The target is a carrier domain-containing protein from Actinomycetes.

Target sequence (residues cited without a prefix): MTAEQTSEVAPVSAESVEAALLGFLGERVSTDITPDQDLFGSGLVSSMFAMQLVVHLEETYDIAIIGPELKLDNFRTVQSMTALVLRLRQAAGPVSGA

Starting antibody Fv (heavy chain H: and light chain L:, each numbered sequentially): VH: QVQLQQSGAELVRPGTSVKISCKASGYLSPNAVIGWVKQRPGHGLEWIGDIQRASGKTNYNEKFKGKATLTADTSSSTAYMQLSSLTSEDSAVYFCATLRRLLWYWGQGTTLTVSS VL: DIQMTQSSSSFSVSLGDRTTITCKASEDIDFFVAWFQQKPGNAPRLLISGASFLQTGVPSRFSGSGSGKDYTLSITSLQTEDVATYYCQQLAGEVGTFGGGTKLEIK

Predicted starting complex, target first:
């Protein structure tokens, strides 16, 4: 076990989320991807792979993606997934339960 | 692994209210959502609504607006559903459930009987 | 709300047979569908998420498929423990709605 694998989570920023997603996708598709590229219309990402993106985002950023947030448009580009993550982290993170 | 424990069976009179609890044991993210499901015999499963634990944000099936009120108490890891103006049509088993990573974890169910 | 319609309320099938259960959504739900098995007195058990992802511990004779509005749960080589009611649920709308259920019986 390394010290970097403890419960401490890296800061969540648009830049860090974008970079992580480009890396994750780069391991799984055969071409370079830009943050604004339509992943479904180009055929680079199947709908089955979109389910893996949901699981990946929820695990990586400790968010819940449900209901209206489960739309293919939210997973269509790296930019849209980044916005989704930031939106869900802000809505949930520091708010006390009331 | 998270486990959801619901409060016990209720026998109540029409026109009253009841509050059913759903307590999480084990780790459950403050960002997790607790959903509620109604099941009458022969009617299948009906989604009532859901609540995000930390924010208190709710979504209701239109059919249950005015009938159900969802709340959450993060300090006790417990979500609540209050059902008001009870009628015999509210007699059912009620489940809480949480969705994470496209997985569902369900409570054991709470039987509500509304009887004159 | 998005409505889910299961076309059959019940099936009687023989052991070892293949069976399919279908759900139709009132609008495109982009694979965001789950399939559940429920036996009397129990909470529903998740079988398949994301239209086709078989859950850990669920026998491989279960499979799911579909796209757009139309989704299918298939059971091959039916076993006695498969006697249950099966529900689909869409996860794409503001609230998740269920199909009416399909009761599977062995003749």
């Amino acid at each position: 076990m390394t010290a970097e694998q403890t419960s401490e989570v890296a800061p969540v920023s648009a830049e860090s989320v974008e970079a992580a997603l480009l890396g994750f996708l780069g391991e799984r598709v055969s071409t370079d991807i830009t943050p604004d590229q339509d992943l479904f219309g180009s055929g680079l990402v199947s709908s089955m792979f979109a389910m893996q993106l949901v699981v990946h985002l929820e695990e990586t950023y400790d968010i819940a993606i449900i209901g209206p947030e489960l739309k293919l448009d939210n997973f269509r580009t790296v930019q849209s997934m980044t916005a989704l993550v930031l939106r869900l982290r802000q809505a949930a993170g520091p708010v006390s339960g009331a | 692994q998270v486990q959801l424990q619901q409060s016990g069976a209720e026998l109540v009179r029409p026109g009253t209210s009841v509050k059913i609890s759903c307590k999480a044991s084990g780790y459950l993210s403050p960002n997790a959502v607790i959903g509620w499901v109604k099941q009458r015999p022969g009617h299948g499963l009906e989604w009532i609504g859901d609540i995000q634990r930390a924010s208190g944000k709710t979504n209701y099936n239109e059919k249950f607006k005015g009938k159900a009120t969802l709340t959450a108490d993060t300090s006790s890891s417990t979500a609540y559903m209050q059902l008001s103006s009870l009628t015999s049509e509210d007699s059912a088993v009620y489940f809480c459930a949480t969705l994470r990573r496209l997985l569902w974890y369900w409570g054991q169910g709470t039987t509500l009987t509304v009887s004159s | 709300d998005i409505q889910m319609t299961q076309s059959s309320s019940s099936f009687s099938v023989s052991l070892g047979d293949r069976t399919t259960i279908t759900c139709k959504a009132s609008e495109d739900i982009d694979f965001f569908v789950a399939w559940f098995q429920q036996k009397p007195g129990n909470a529903p058990r998740l079988l398949i998420s994301g239209a086709s992802f078989l859950q850990t511990g669920v026998p491989s004779r279960f499979s799911g498929s579909g796209s757009g509005k139309d989704y299918t749960l298939s059971i091959t080589s039916l076993q006695t423990e498969d006697v249950a009611t099966y529900y689909c649920q869409q996860l794409a709308g503001e609230v998740g709605t269920f199909g009416g259920g399909t009761k599977l019986e062995i003749k």

Nothing here comes from a binding experiment; every structure and outcome is predicted.

## Variant 1

Problem: H:Arg100, in CDR-H3, only grazes Glu58. Evaluate H:Arg100→Leu against the template, meaning the best design so far, here the starting antibody.

Solution: It probably outperforms the template and takes its place. Leucine also just grazes Glu58, but in CDR-H1, H:Ser29 now meets Ile63, H:Pro30 meets Ala92, and H:Asn31 hydrogen-bonds to the Ala64 backbone. The benefit seems indirect, perhaps from better seating of that loop.

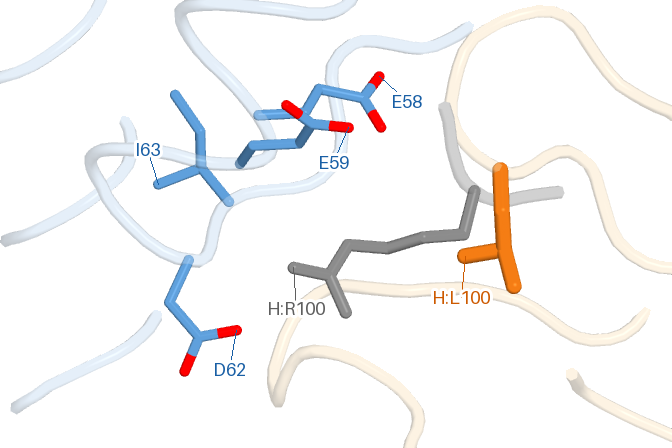
H:Arg100→Leu near Glu58, Glu59, Asp62 and Ile63, with the old side chain gray, the new one orange and target residues blue. The close-ups each come from a single predicted structure, whose polar contacts are dashed; the text follows the consensus of the predictions, so the two can differ.

## Variant 2

Problem: L:Asp30, in CDR-L1, rests on Leu72 and hydrogen-bonds to its backbone. Does the L:Asp30→Ser variant bind more tightly than the template?

Solution: No, less tightly, by prediction. Serine still touches Leu72 but loses the hydrogen bond, probably for lack of reach. CDR-H1 also gives up several contacts while gaining one hydrogen bond. Aspartate stays.

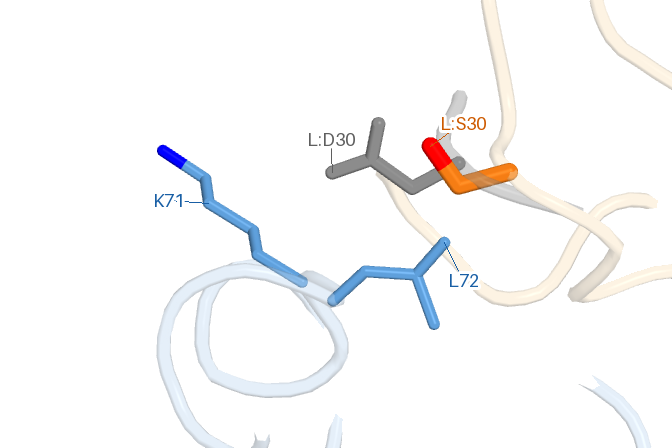
L:Asp30→Ser beside Lys71 and Leu72.

## Variant 3

Problem: L:Phe32, in CDR-L1, nestles among Met51, Leu70, Lys71 and Leu72. What happens to affinity with L:Phe32→His?

Solution: Predicted affinity falls sharply, and the replacement is dropped. The complex has no reliable modelled arrangement, so new contacts cannot be read. A smaller, polar ring presumably suits this largely hydrophobic patch poorly.

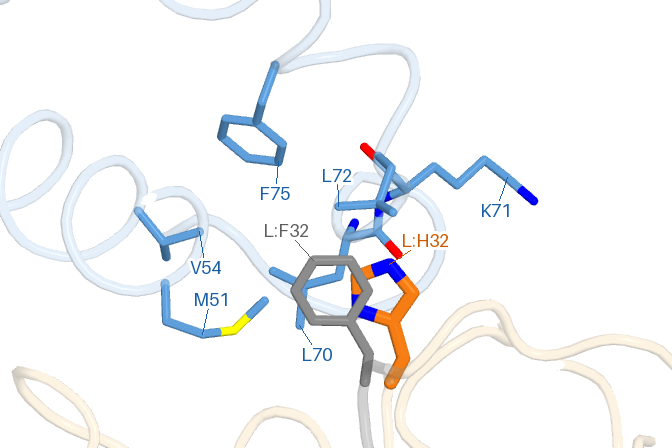
L:Phe32→His laid onto the template's pose, with Met51, Leu70, Lys71 and Leu72 among the residues drawn.

## Variant 4

Problem: L:Ala92, in CDR-L3, brushes Gly67, Pro68 and Leu70. Sort L:Ala92→Gln as a stronger binder, a weaker binder or no change.

Solution: A stronger binder is predicted, and it becomes the template. Glutamine hydrogen-bonds to the Leu70 backbone. Its long arm and amide tip apparently reach a partner in this target loop that a methyl group cannot use.

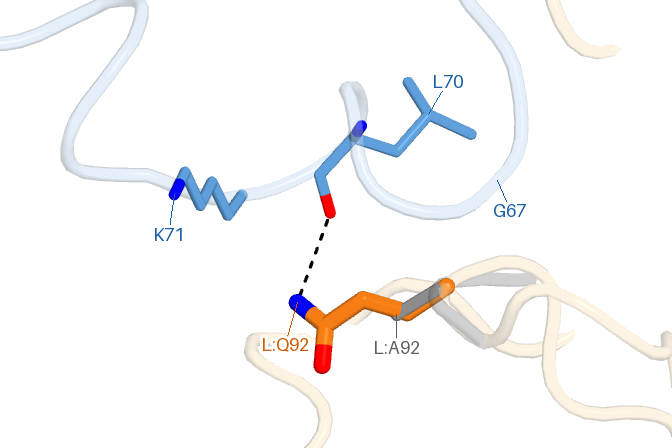
L:Ala92→Gln beside Gly67, Leu70 and Lys71.

## Variant 5

Problem: L:Gly50, in CDR-L2, makes faint contact with Met51. Evaluate L:Gly50→Leu against the template.

Solution: It probably underperforms, so glycine stays. Leucine does pack against Met51, but CDR-H1 loses contacts with Asp62 and Ile63, and H:Asn31 switches its backbone hydrogen bond from Ala64 to Asp62. The added bulk may nudge the target out of position.

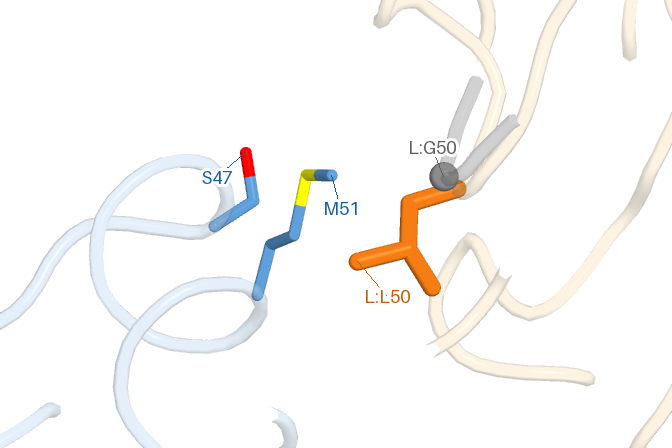
L:Gly50→Leu near Ser47 and Met51.

## Variant 6

Problem: L:Gln92 hydrogen-bonds to the Leu70 backbone. Does the L:Gln92→Met variant bind more tightly than the template?

Solution: No, it is expected to bind less tightly, and glutamine stays. Methionine lies against Lys71 without making the hydrogen bond. Since the two side chains are similar in length, the amide is probably what counts.

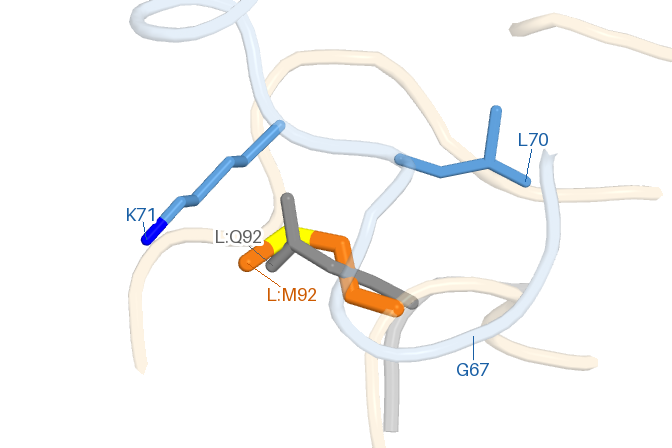
L:Gln92→Met beside Gly67, Leu70 and Lys71.

## Variant 7

Problem: H:Ser29, in CDR-H1, hydrogen-bonds to Asp62 and touches both it and Ile63. What happens to affinity with H:Ser29→Asp?

Solution: Computed affinity falls steeply, so serine stays. The new carboxylate sits close to the negative Asp62. H:Tyr27 loses its hold on Asp62, and H:Asn31 its bond to Ala64. Charge repulsion likely unseats the loop.

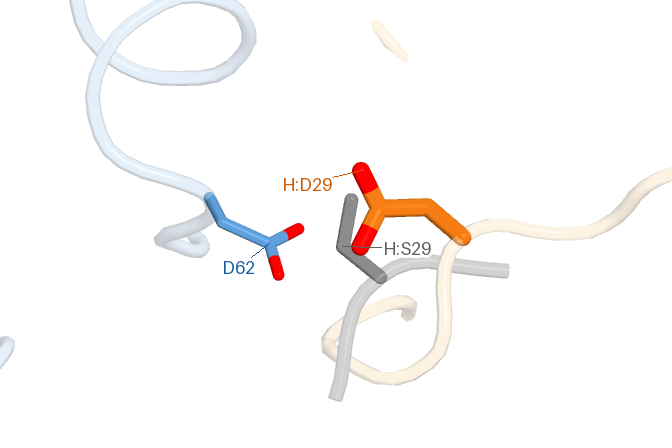
H:Ser29→Asp near Asp62, with the old binder laid onto the new pose.

## Variant 8

Problem: H:Leu102, in CDR-H3, packs against Met51, Val54 and Leu70. Sort H:Leu102→Val as stronger, weaker or unchanged.

Solution: Weaker, by prediction, and leucine stays. Valine touches only Val55, which H:Arg101 no longer contacts. Although hydrophobic, it seems too short to span from the target's helix to Leu70.

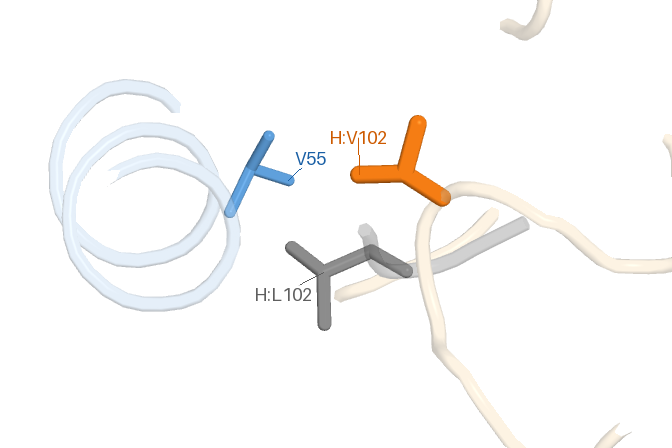
H:Leu102→Val near Val55, with the old binder laid onto the new pose.

## Variant 9

Problem: L:Phe53, in CDR-L2, lies against Met48 and Met51. Evaluate L:Phe53→Tyr against the template.

Solution: It probably underperforms and is set aside. Tyrosine keeps Met48 but loses Met51, while H:Leu99 leaves Ile66 and H:Leu102 trades Leu70 for Val55. The extra hydroxyl may fit poorly beside the methionines, shifting the interface.

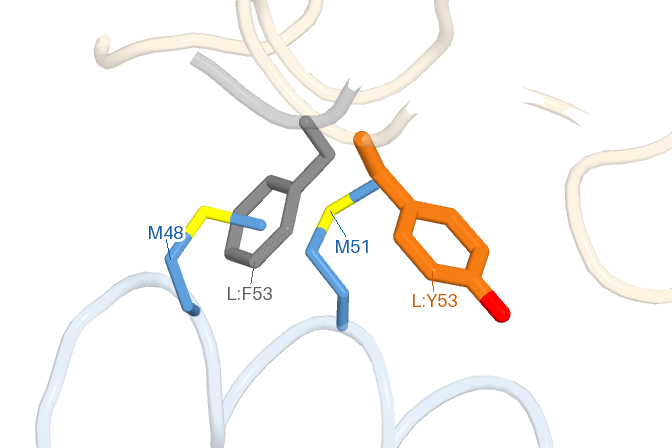
L:Phe53→Tyr beside Met48 and Met51.

## Variant 10

Problem: L:Phe32 contacts Met51, Leu70, Lys71 and Leu72. Does the L:Phe32→Ala variant bind more tightly than the template?

Solution: No, less tightly in the model, so phenylalanine stays. Alanine finds no lasting contact with the target. Together with the histidine variant, this suggests the site needs both size and nonpolar character.

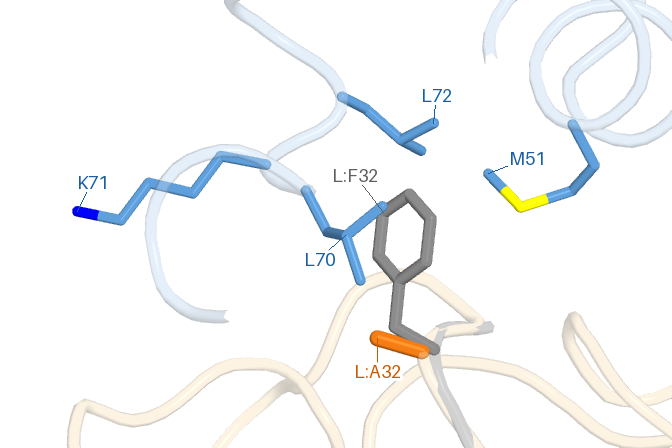
L:Phe32→Ala with Met51, Leu70, Lys71 and Leu72.

## Variant 11

Problem: H:Arg101, in CDR-H3, lies along Val55, Glu58 and Glu59, with a backbone hydrogen bond to Glu58. What happens to affinity with H:Arg101→Gly?

Solution: Affinity is predicted to fall, and arginine stays. The backbone bond survives, but the packing disappears, and CDR-H1 loses contacts with Asp62 and Ile63. A long, positive side chain plausibly complements this acidic stretch of helix.

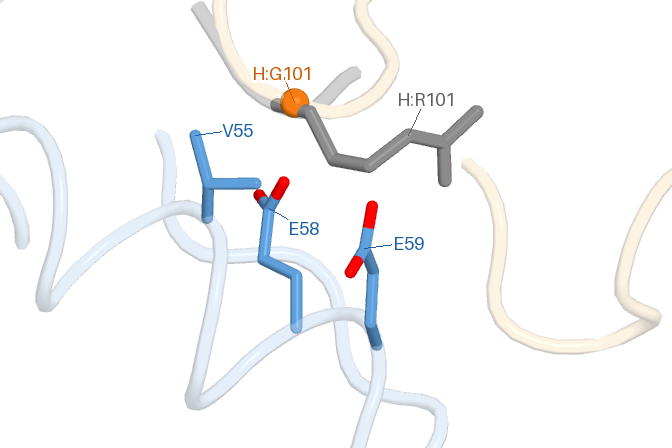
H:Arg101→Gly with Val55, Glu58 and Glu59.

## Variant 12

Problem: H:Asn31, in CDR-H1, touches Ala64 and hydrogen-bonds to its backbone. Sort H:Asn31→Trp as stronger, weaker or unchanged.

Solution: It is modelled as weaker, so asparagine stays. Tryptophan rests on Ala91 and Ala92 instead, and contacts with Ile63, Leu70 and Met51 are lost elsewhere. The large ring apparently cannot make up for the hydrogen bond and the disturbed fit.

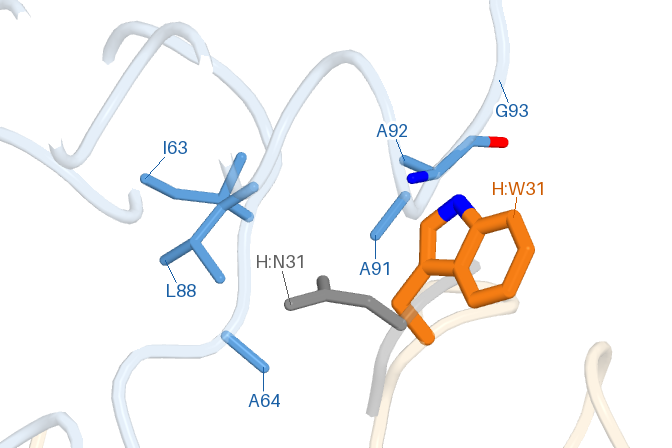
H:Asn31→Trp near Ile63, Ala64, Ala91 and Ala92.

## Variant 13

Problem: L:Phe31, in CDR-L1, rests on Ser47. Evaluate L:Phe31→Thr against the template.

Solution: It probably matches the template, which is retained. Threonine only skims Ser47 and Met51, so this ring seems to contribute much less than its neighbor L:Phe32.

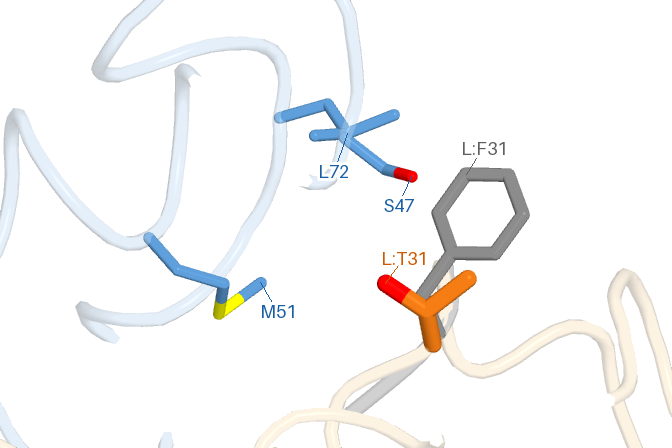
L:Phe31→Thr near Ser47, Met51 and Leu72.

## Variant 14

Problem: H:Leu100 makes only glancing contact with Glu58. Does the H:Leu100→Tyr variant bind more tightly than the template?

Solution: No, the prediction is looser binding, and leucine stays. Tyrosine brushes Glu58, Asp62 and Ile63. H:Asn31 gains a bond to the Asp62 backbone, but H:Tyr27 loses Asp62 and H:Ser29 loses Ile63. Like arginine, tyrosine may be too large for CDR-H1 to settle well.

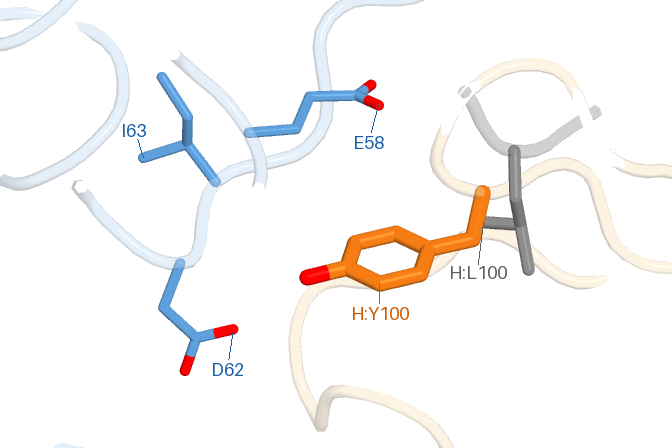
H:Leu100→Tyr near Glu58, Asp62 and Ile63.

## Variant 15

Problem: H:Leu99, in CDR-H3, packs against Ile66. What happens to affinity with H:Leu99→Gln?

Solution: Predicted affinity holds about steady, and the template is unchanged. Glutamine also rests on Ile66, though H:Leu102 slips off Leu70. The methylene groups of glutamine may supply enough nonpolar surface here.

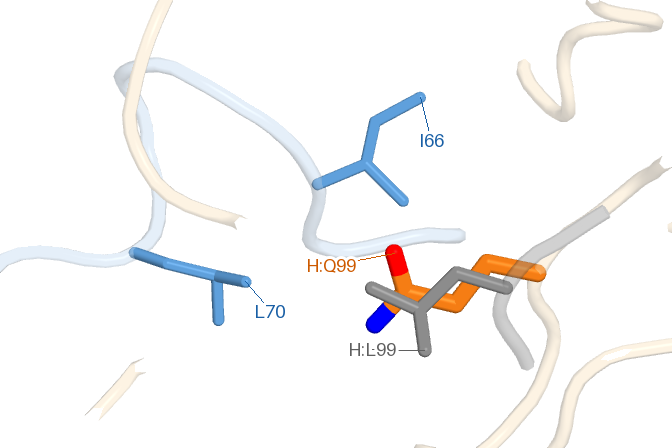
H:Leu99→Gln with Ile66 and Leu70.

## Variant 16

Problem: H:Val33, in CDR-H1, also meets Ile66. Sort H:Val33→Leu as stronger, weaker or unchanged.

Solution: A weaker binder is expected, so valine stays. Leucine still touches Ile66, and the contacts offer no explanation for the decline.

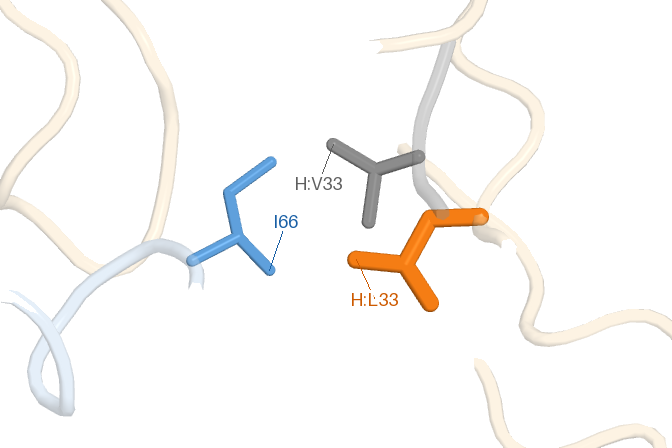
H:Val33→Leu beside Ile66.

## Variant 17

Problem: L:Gly93, in CDR-L3, grazes Gly67 and Pro68. Evaluate L:Gly93→Lys against the template.

Solution: It probably underperforms, and glycine stays. Lysine grazes the same residues, so the contacts leave the loss unexplained. The loop may need glycine's backbone flexibility.

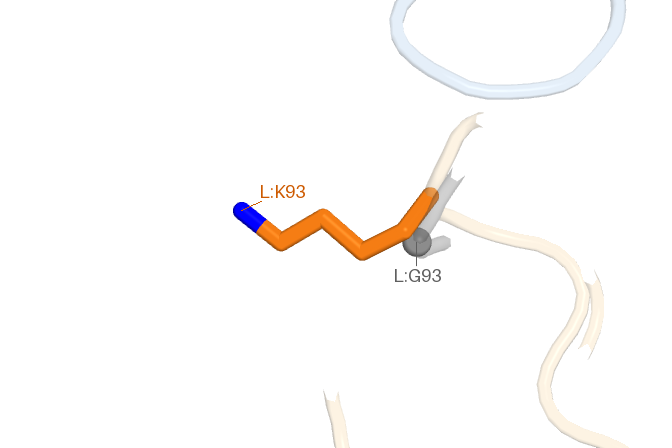
L:Gly93→Lys, with no target residue near enough to be drawn.

## Variant 18

Problem: In the current template, L:Asp30 touches Leu72 without the hydrogen bond seen earlier. Does the L:Asp30→Glu variant bind more tightly?

Solution: Yes, more tightly by prediction, and it becomes the template. Glutamate both packs against Leu72 and hydrogen-bonds to its backbone. Its extra methylene probably secures a bond that aspartate makes inconsistently and serine misses.

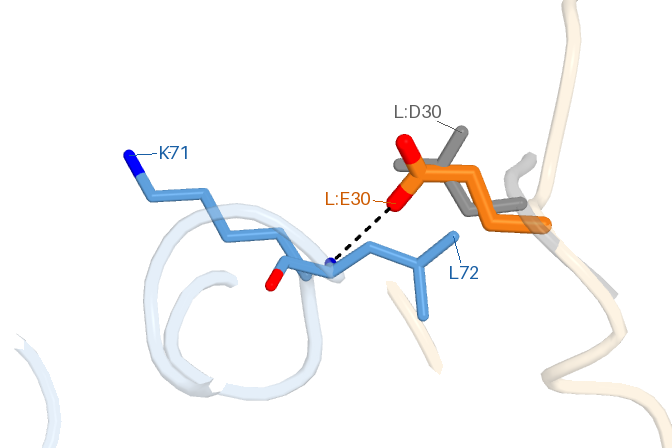
L:Asp30→Glu beside Lys71 and Leu72.

## The best design

The best design carries H:Arg100→Leu, L:Ala92→Gln and L:Asp30→Glu. It has a confidently modelled interface and is predicted to bind far better than the starting antibody.

Final sequence: VH: QVQLQQSGAELVRPGTSVKISCKASGYLSPNAVIGWVKQRPGHGLEWIGDIQRASGKTNYNEKFKGKATLTADTSSSTAYMQLSSLTSEDSAVYFCATLLRLLWYWGQGTTLTVSS VL: DIQMTQSSSSFSVSLGDRTTITCKASEDIEFFVAWFQQKPGNAPRLLISGASFLQTGVPSRFSGSGSGKDYTLSITSLQTEDVATYYCQQLQGEVGTFGGGTKLEIK

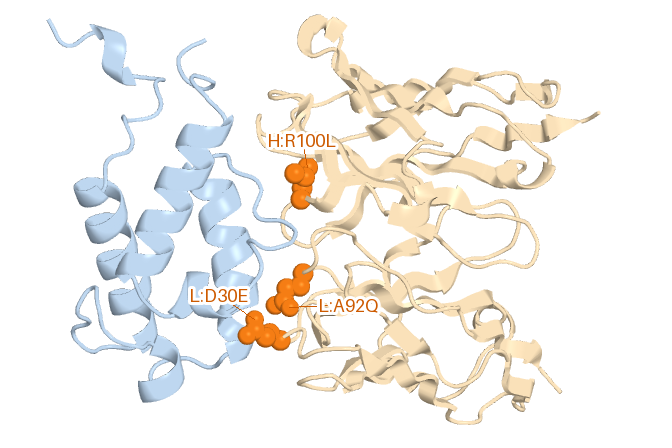
The final complex, with the target pale blue, the binder pale orange and side chains that differ from the start as orange spheres.

## What this target wants

The predictions favor a hydrophobic center around Met51: phenylalanine at L:32 and L:53, and leucine at H:102, together reaching Met48, Val54, Leu70 and Leu72. Around it, they favor polar side chains that reach the target's loop backbone: glutamate at L:30 for Leu72, glutamine at L:92 for Leu70, and asparagine at H:31 for Ala64.

On the acidic side, they favor arginine at H:101 along Glu58 and Glu59, and neutral hydrogen bonding to Asp62 from H:Tyr27 and H:Ser29. Leucine does best of the residues tried at H:100, while L:31 tolerates threonine and H:99 glutamine.

The predictions discourage negative charge beside Asp62, smaller or more polar residues in the hydrophobic center, and added bulk at L:50, L:93, H:31 or H:33.